# An antibody Fv against ribosomal protein bS20

The target is small ribosomal subunit protein bS20 from Alphaproteobacteria.

Target sequence: MANHSATEKSIRKTATRTQHRRSLMSAVKTSVRQFQESLASGNKEKLEKTHKNMQSQLMKAAKKNLMHKNTVSRKIARLTKKLKSSV

Starting Fv, numbered sequentially along each chain: VH: EVQLVESGGGLVQPGGSLRLSCAASGYSFSDYPIHWVRQAPGKGLEWIGGIDPESGTAIFSPKFKGRFTISADTSKNTAYLQMNSLRAEDTAVYYCARIVRGFAYDYWGQGTLVTVSS VL: DIQMTQSPSSLSASVGDRVTITCRASSSSSSIDVHWYQQKPGKAPKLLIYSTSRLESGVPSRFSGSRSGTDFTLTISSLQPEDFATYYCQQSLNGRTFGQGTKVEIK

All structures and outcomes here come from computing and comparing predicted interfaces, not from measurement.

## The light-chain CDR3 edge

Light-chain Leu93 rests against the target's Lys44 and Glu45, and its backbone hydrogen-bonds to Asn43. Should we expect Leu93Tyr to leave binding intact, or alter it?

Result: Predicted binding stays intact. Tyrosine keeps only the Glu45 packing, so this position seems tolerant. The starting design remains the running best.

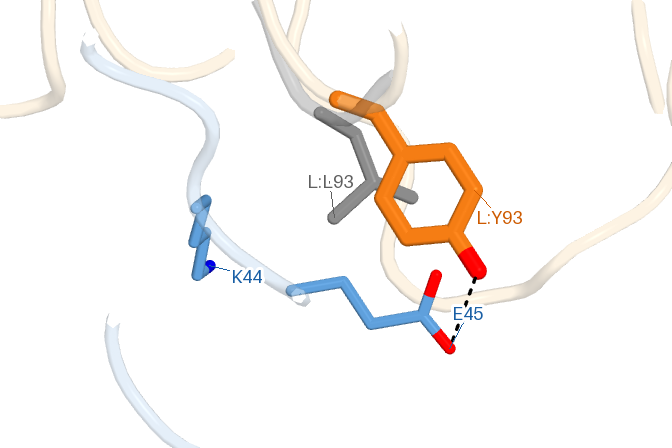
Light-chain Leu93Tyr beside Lys44 and Glu45, with the old side chain gray, the new one orange and target residues blue. These views use one predicted model apiece and draw its polar contacts as dashes; only those that persist from model to model count as bonds in the text.

## The heavy-chain loops around the target's Ala40

Heavy-chain Ile99 only grazes the target's Ala40, Ser41 and Gly42. Does Ile99Val weaken or strengthen the modelled grip?

Result: It weakens the modelled grip, so Ile99 stays. Valine makes no lasting contact, and light-chain Ser31 and Ser92 lose their hydrogen bonds to the target's Lys44. Position 99 may therefore influence how neighboring loops sit.

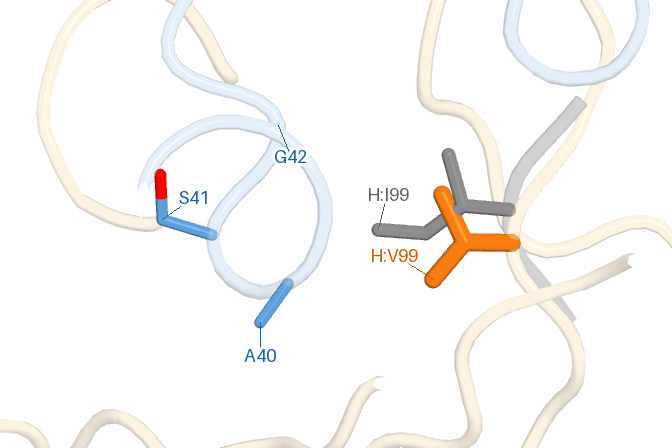
Heavy-chain Ile99Val with the target's Ala40, Ser41 and Gly42.

Heavy-chain Asp31 and Asp52 form salt bridges with the target's Arg78 and Lys82 respectively, while heavy-chain Ser55 lies against its Gln36. What does Asp31Glu/Asp52Gly/Ser55Arg do to predicted binding?

Result: Predicted binding weakens, and the design is set aside. The binder shifts: Glu31 pairs with the target's Lys84, Gly52 cannot bridge to Lys82, and Arg55 brings a positive charge near Lys82. Heavy-chain Glu54 also loses the target's Arg78. A poorer charge match with this basic patch is a likely cause.

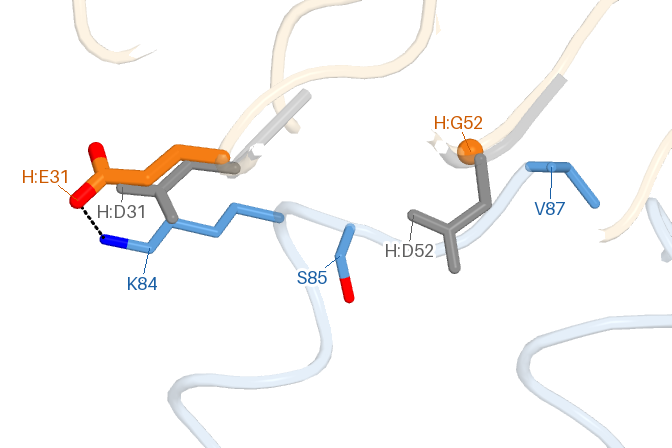
Heavy-chain Asp31Glu/Asp52Gly near the target's Lys84, Ser85 and Val87, with the old binder laid onto the new pose.

Heavy-chain Pro33 sits against the target's Ala40. Should we expect Pro33His to preserve binding, or alter it?

Result: The prediction is much worse, so Pro33 stays. The binder cannot be placed reliably, leaving no contacts to interpret. Histidine may be too bulky here, or the loop may need proline's rigidity.

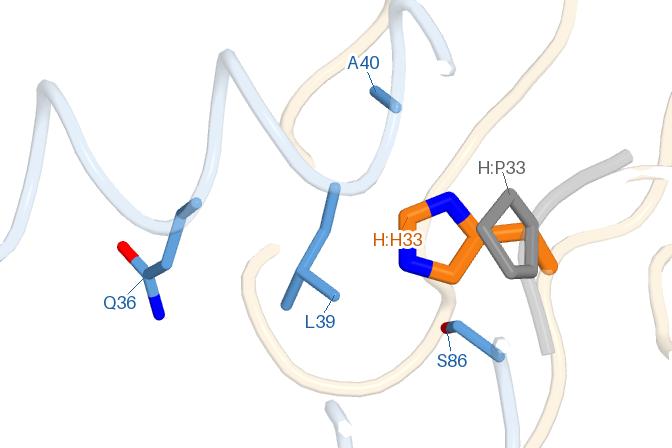
Heavy-chain Pro33His with the target's Gln36, Leu39, Ala40 and Ser86.

## The light chain along the target's Gly42 to Glu45

Light-chain Ser92 shares a backbone hydrogen bond with the target's Lys44, and light-chain Leu93 touches its Asn43, Lys44 and Glu45. Does Ser92Asn/Leu93Tyr weaken or strengthen the modelled grip?

Result: It strengthens the modelled grip and becomes the running best. Asn92 keeps the Lys44 bond and adds one to the target's Gly42 backbone, which light-chain Arg96 releases. Tyr93 lies against Lys44 and Glu45, and both its backbone and light-chain Asn94 bond to Glu45. Since tyrosine alone made little difference, the gain probably needs Asn92, by itself or in partnership.

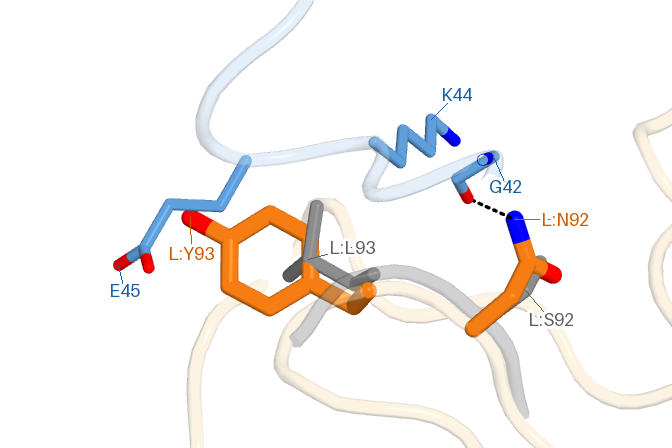
Light-chain Ser92Asn/Leu93Tyr with the target's Gly42, Lys44 and Glu45.

Light-chain Asn94 both hydrogen-bonds to and leans on the target's Glu45. What does Asn94Ser do to predicted binding?

Result: Nothing notable; predicted binding holds steady, and Asn94 stays. Serine loses the packing but keeps the hydrogen bond, suggesting that a small polar side chain suffices.

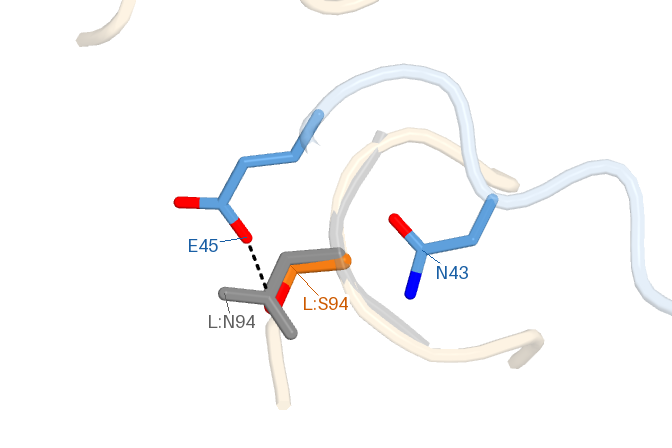
Light-chain Asn94Ser with the target's Asn43 and Glu45.

## The heavy chain against the target's helices and C-terminus

On the heavy chain, Tyr32 brushes the target's Ser85, Asp52 touches Ala40 and pairs with Lys82, and Ile59 covers Ala40 and Ser41. Should we expect Tyr32Arg/Asp52Thr/Ile59Leu to leave binding intact?

Result: Predicted binding is far worse, and none of the changes is kept. Arg32 finds no stable partner, Thr52 lacks the salt bridge, and Leu59 meets the target's Glu37 and Ser41. Heavy-chain Asp31 also loses the target's Arg78. Removing an acid while adding a base plausibly suits this positive surface badly, though no single change is isolated.

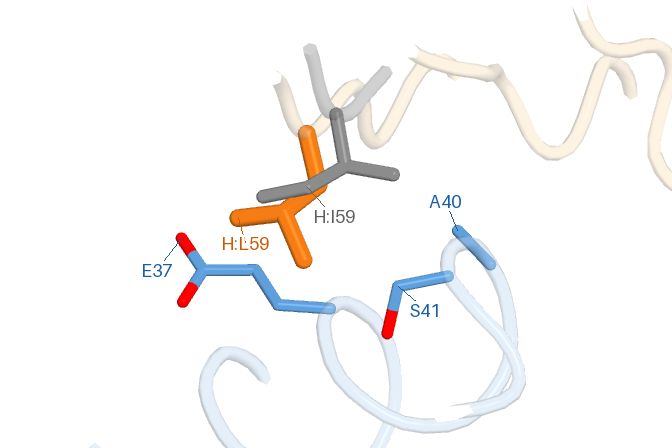
Heavy-chain Ile59Leu with the target's Glu37, Ala40 and Ser41.

Heavy-chain Val100 skims the target's Ser85 and Ser86, while heavy-chain Gly102 bonds to Ser86, backbone to backbone. Does Val100Thr/Gly102Leu weaken or strengthen the modelled grip?

Result: It weakens the modelled grip, and the running best stands. Thr100 remains peripheral, while Leu102 keeps the Ser86 bond and adds packing and a backbone bond with the target's Val87. Heavy-chain Asp31 loses its bridge to the target's Arg78, but the local contacts do not explain the decline.

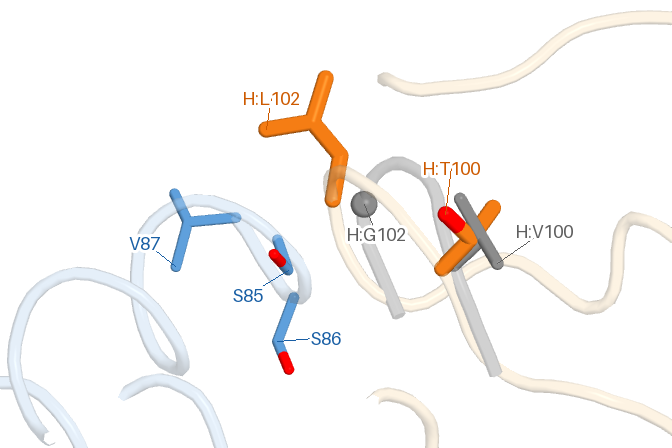
Heavy-chain Val100Thr/Gly102Leu with the target's Ser85, Ser86 and Val87.

Heavy-chain Arg101 has only glancing contact with the target's Ser86. What does Arg101Gly do to predicted binding?

Result: It greatly weakens predicted binding, so Arg101 stays. No dependable arrangement of the complex emerges. A second glycine beside heavy-chain Gly102 may leave the loop too flexible to present its backbone.

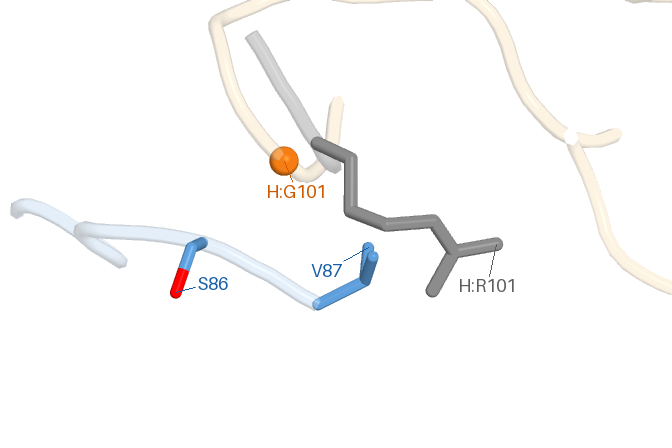
Heavy-chain Arg101Gly with the target's Ser86 and Val87.

Heavy-chain Ser30 scarcely reaches the target's Arg78 and Lys82. Should we expect Ser30Asp to leave binding intact, or alter it?

Result: Predicted binding stays intact, and Ser30 is retained. Asp30 bonds to Lys82 through its backbone but forms no salt bridge, which may be why the added charge brings no clear benefit.

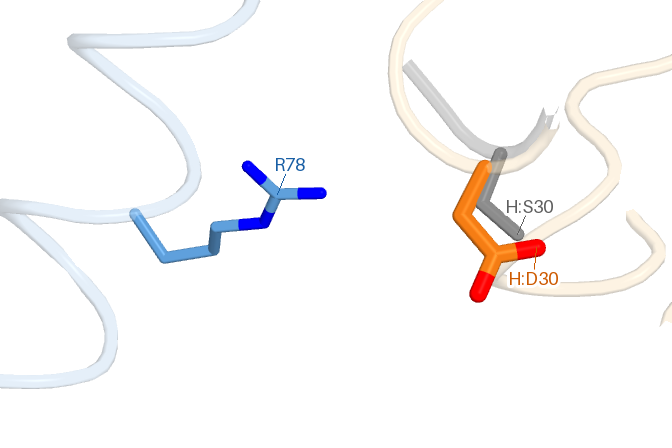
Heavy-chain Ser30Asp with the target's Arg78.

In the running best, heavy-chain Ile99 lightly touches the target's Ala40 and Ser41. Does Ile99Pro weaken or strengthen the modelled grip?

Result: It strengthens the modelled grip and joins the running best. Pro99 merely brushes the target's Ser86, but heavy-chain Ser30 gains a backbone bond to the target's Lys82, and heavy-chain Trp47 settles against its Ser41. Valine was also smaller yet fared worse, so proline's constraint on the loop is a likelier explanation than size.

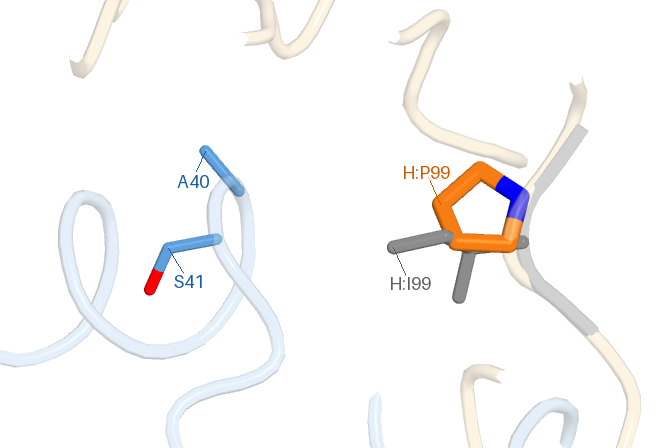
Heavy-chain Ile99Pro with the target's Ala40 and Ser41.

## Heavy-chain CDR2 and the CDR3 loops

Heavy-chain Ser55 now just grazes the target's Gln36, while light-chain Asn92 bonds to the target's backbone at Gly42 and Lys44. What does Ser55Asp/Asn92Asp do to predicted binding?

Result: Predicted binding falls sharply, and both changes are dropped. The complex is too uncertain to read contacts from. Aspartate lacks asparagine's side-chain hydrogen-bond donor, which could cost the Gly42 bond, but the heavy-chain change may also contribute.

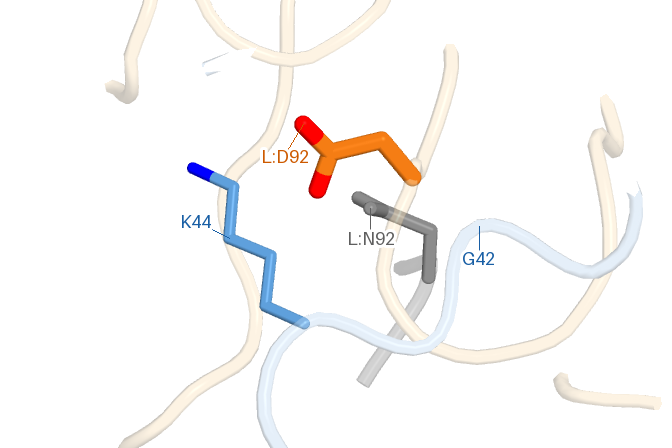
Light-chain Asn92Asp with the target's Gly42 and Lys44.

On the heavy chain, Asp52 pairs with the target's Lys82, Gly56 has no regular partner, and Val100 skims the target's Ser85 to Val87. Should we expect Asp52Glu/Gly56Glu/Val100Ala to leave binding intact, or alter it?

Result: Predicted binding improves, and this design becomes the running best. Glu52 keeps the salt bridge and presses against the target's Ala40 and Lys82, while Glu56 has no steady contact and Ala100 only faint ones. Heavy-chain Asp31 now pairs with the target's Lys81, and heavy-chain Tyr32 rests on its Ser85, although heavy-chain Ser30, Pro33 and Trp47 lose contacts. The longer acid at 52 may fit better, but the three changes cannot be separated.

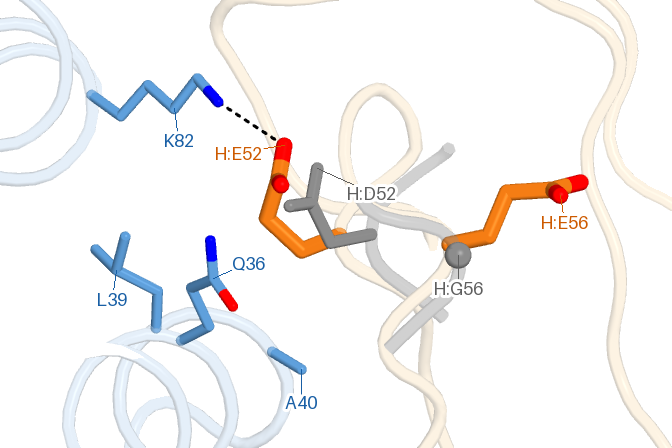
Heavy-chain Asp52Glu/Gly56Glu with the target's Gln36, Leu39, Ala40 and Lys82.

Heavy-chain Tyr32 rests on the target's Ser85, the backbone of heavy-chain Pro99 now bonds to its Ser86, and light-chain Tyr93 covers its Lys44 and Glu45. Does heavy-chain Tyr32Arg/Pro99Leu with light-chain Tyr93Ser weaken or strengthen the modelled grip?

Result: It greatly weakens the modelled grip, and the running best stands. Arg32 bonds to Ser85's backbone, but Leu99 and heavy-chain Arg101 lose their Ser86 bonds, and heavy-chain Asp31 loses its salt bridge. Ser93 keeps only a backbone bond to Glu45. Altered loop shape, added positive charge and lost packing could all contribute.

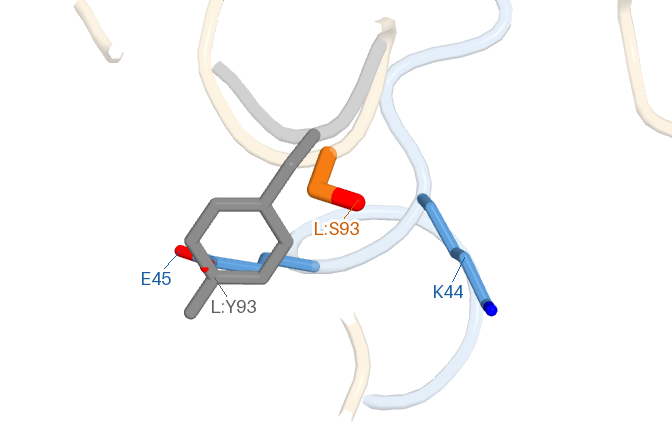
Light-chain Tyr93Ser with the target's Lys44 and Glu45.

Heavy-chain Ser55 brushes the target's Gln36, heavy-chain Thr57 lies against its Gln36 and Glu37, and light-chain Arg96 bonds to its Ser41 backbone. What does heavy-chain Ser55Arg/Thr57Glu with light-chain Arg96Leu do to predicted binding?

Result: It weakens predicted binding severely, and the changes are discarded. Arg55 gains a hydrogen bond to Gln36, but Glu57 sits near the likewise negative Glu37, and Leu96 loses the Ser41 bond. Repulsion and the missing bond probably outweigh the gain.

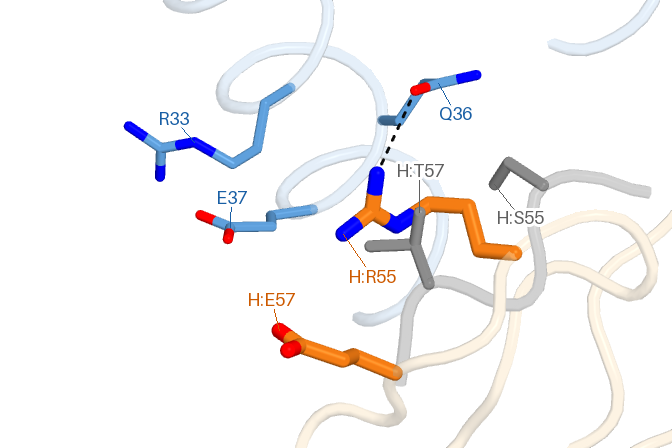
Heavy-chain Ser55Arg/Thr57Glu with the target's Arg33, Gln36 and Glu37.

## The whole interface

The best design overall carries heavy-chain Asp52Glu/Gly56Glu/Ile99Pro/Val100Ala and light-chain Ser92Asn/Leu93Tyr. It is predicted to bind far better than the start, with a confidently modelled interface.

Final sequence: VH: EVQLVESGGGLVQPGGSLRLSCAASGYSFSDYPIHWVRQAPGKGLEWIGGIEPESETAIFSPKFKGRFTISADTSKNTAYLQMNSLRAEDTAVYYCARPARGFAYDYWGQGTLVTVSS VL: DIQMTQSPSSLSASVGDRVTITCRASSSSSSIDVHWYQQKPGKAPKLLIYSTSRLESGVPSRFSGSRSGTDFTLTISSLQPEDFATYYCQQNYNGRTFGQGTKVEIK

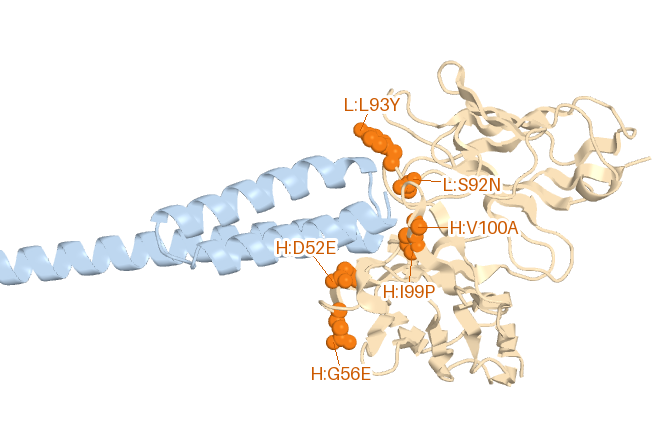
The final complex, with the target pale blue, the binder pale orange and side chains that differ from the start as orange spheres.

What does this target want from a binder? The predictions favor acids at heavy-chain 31, 52 and 54, facing the target's Arg78, Lys81 and Lys82. They favor proline at heavy-chain 99, in a loop whose backbone bonds to the target's Ser86 and whose Phe103 meets the target's Leu47 and Leu83. Heavy-chain His35, Thr57 and Ile59 cover the target's helix from Gln36 to Ser41.

On the light chain, they favor the donors Asn92 and Arg96 for the target's backbone at Gly42 and Ser41, with Asp33 opposite its Lys44. Light-chain Tyr93 supplies packing, and position 94 accepts asparagine or serine.

The predictions disfavor histidine at heavy-chain 33, valine at 99 and glycine at 101, so even residues with little contact deserve care. Less certainly, because these changes came in groups, they argue against removing the acid at heavy-chain 52, placing arginine at heavy-chain 32 or 55, setting an acid beside the target's Glu37, or giving up either light-chain donor.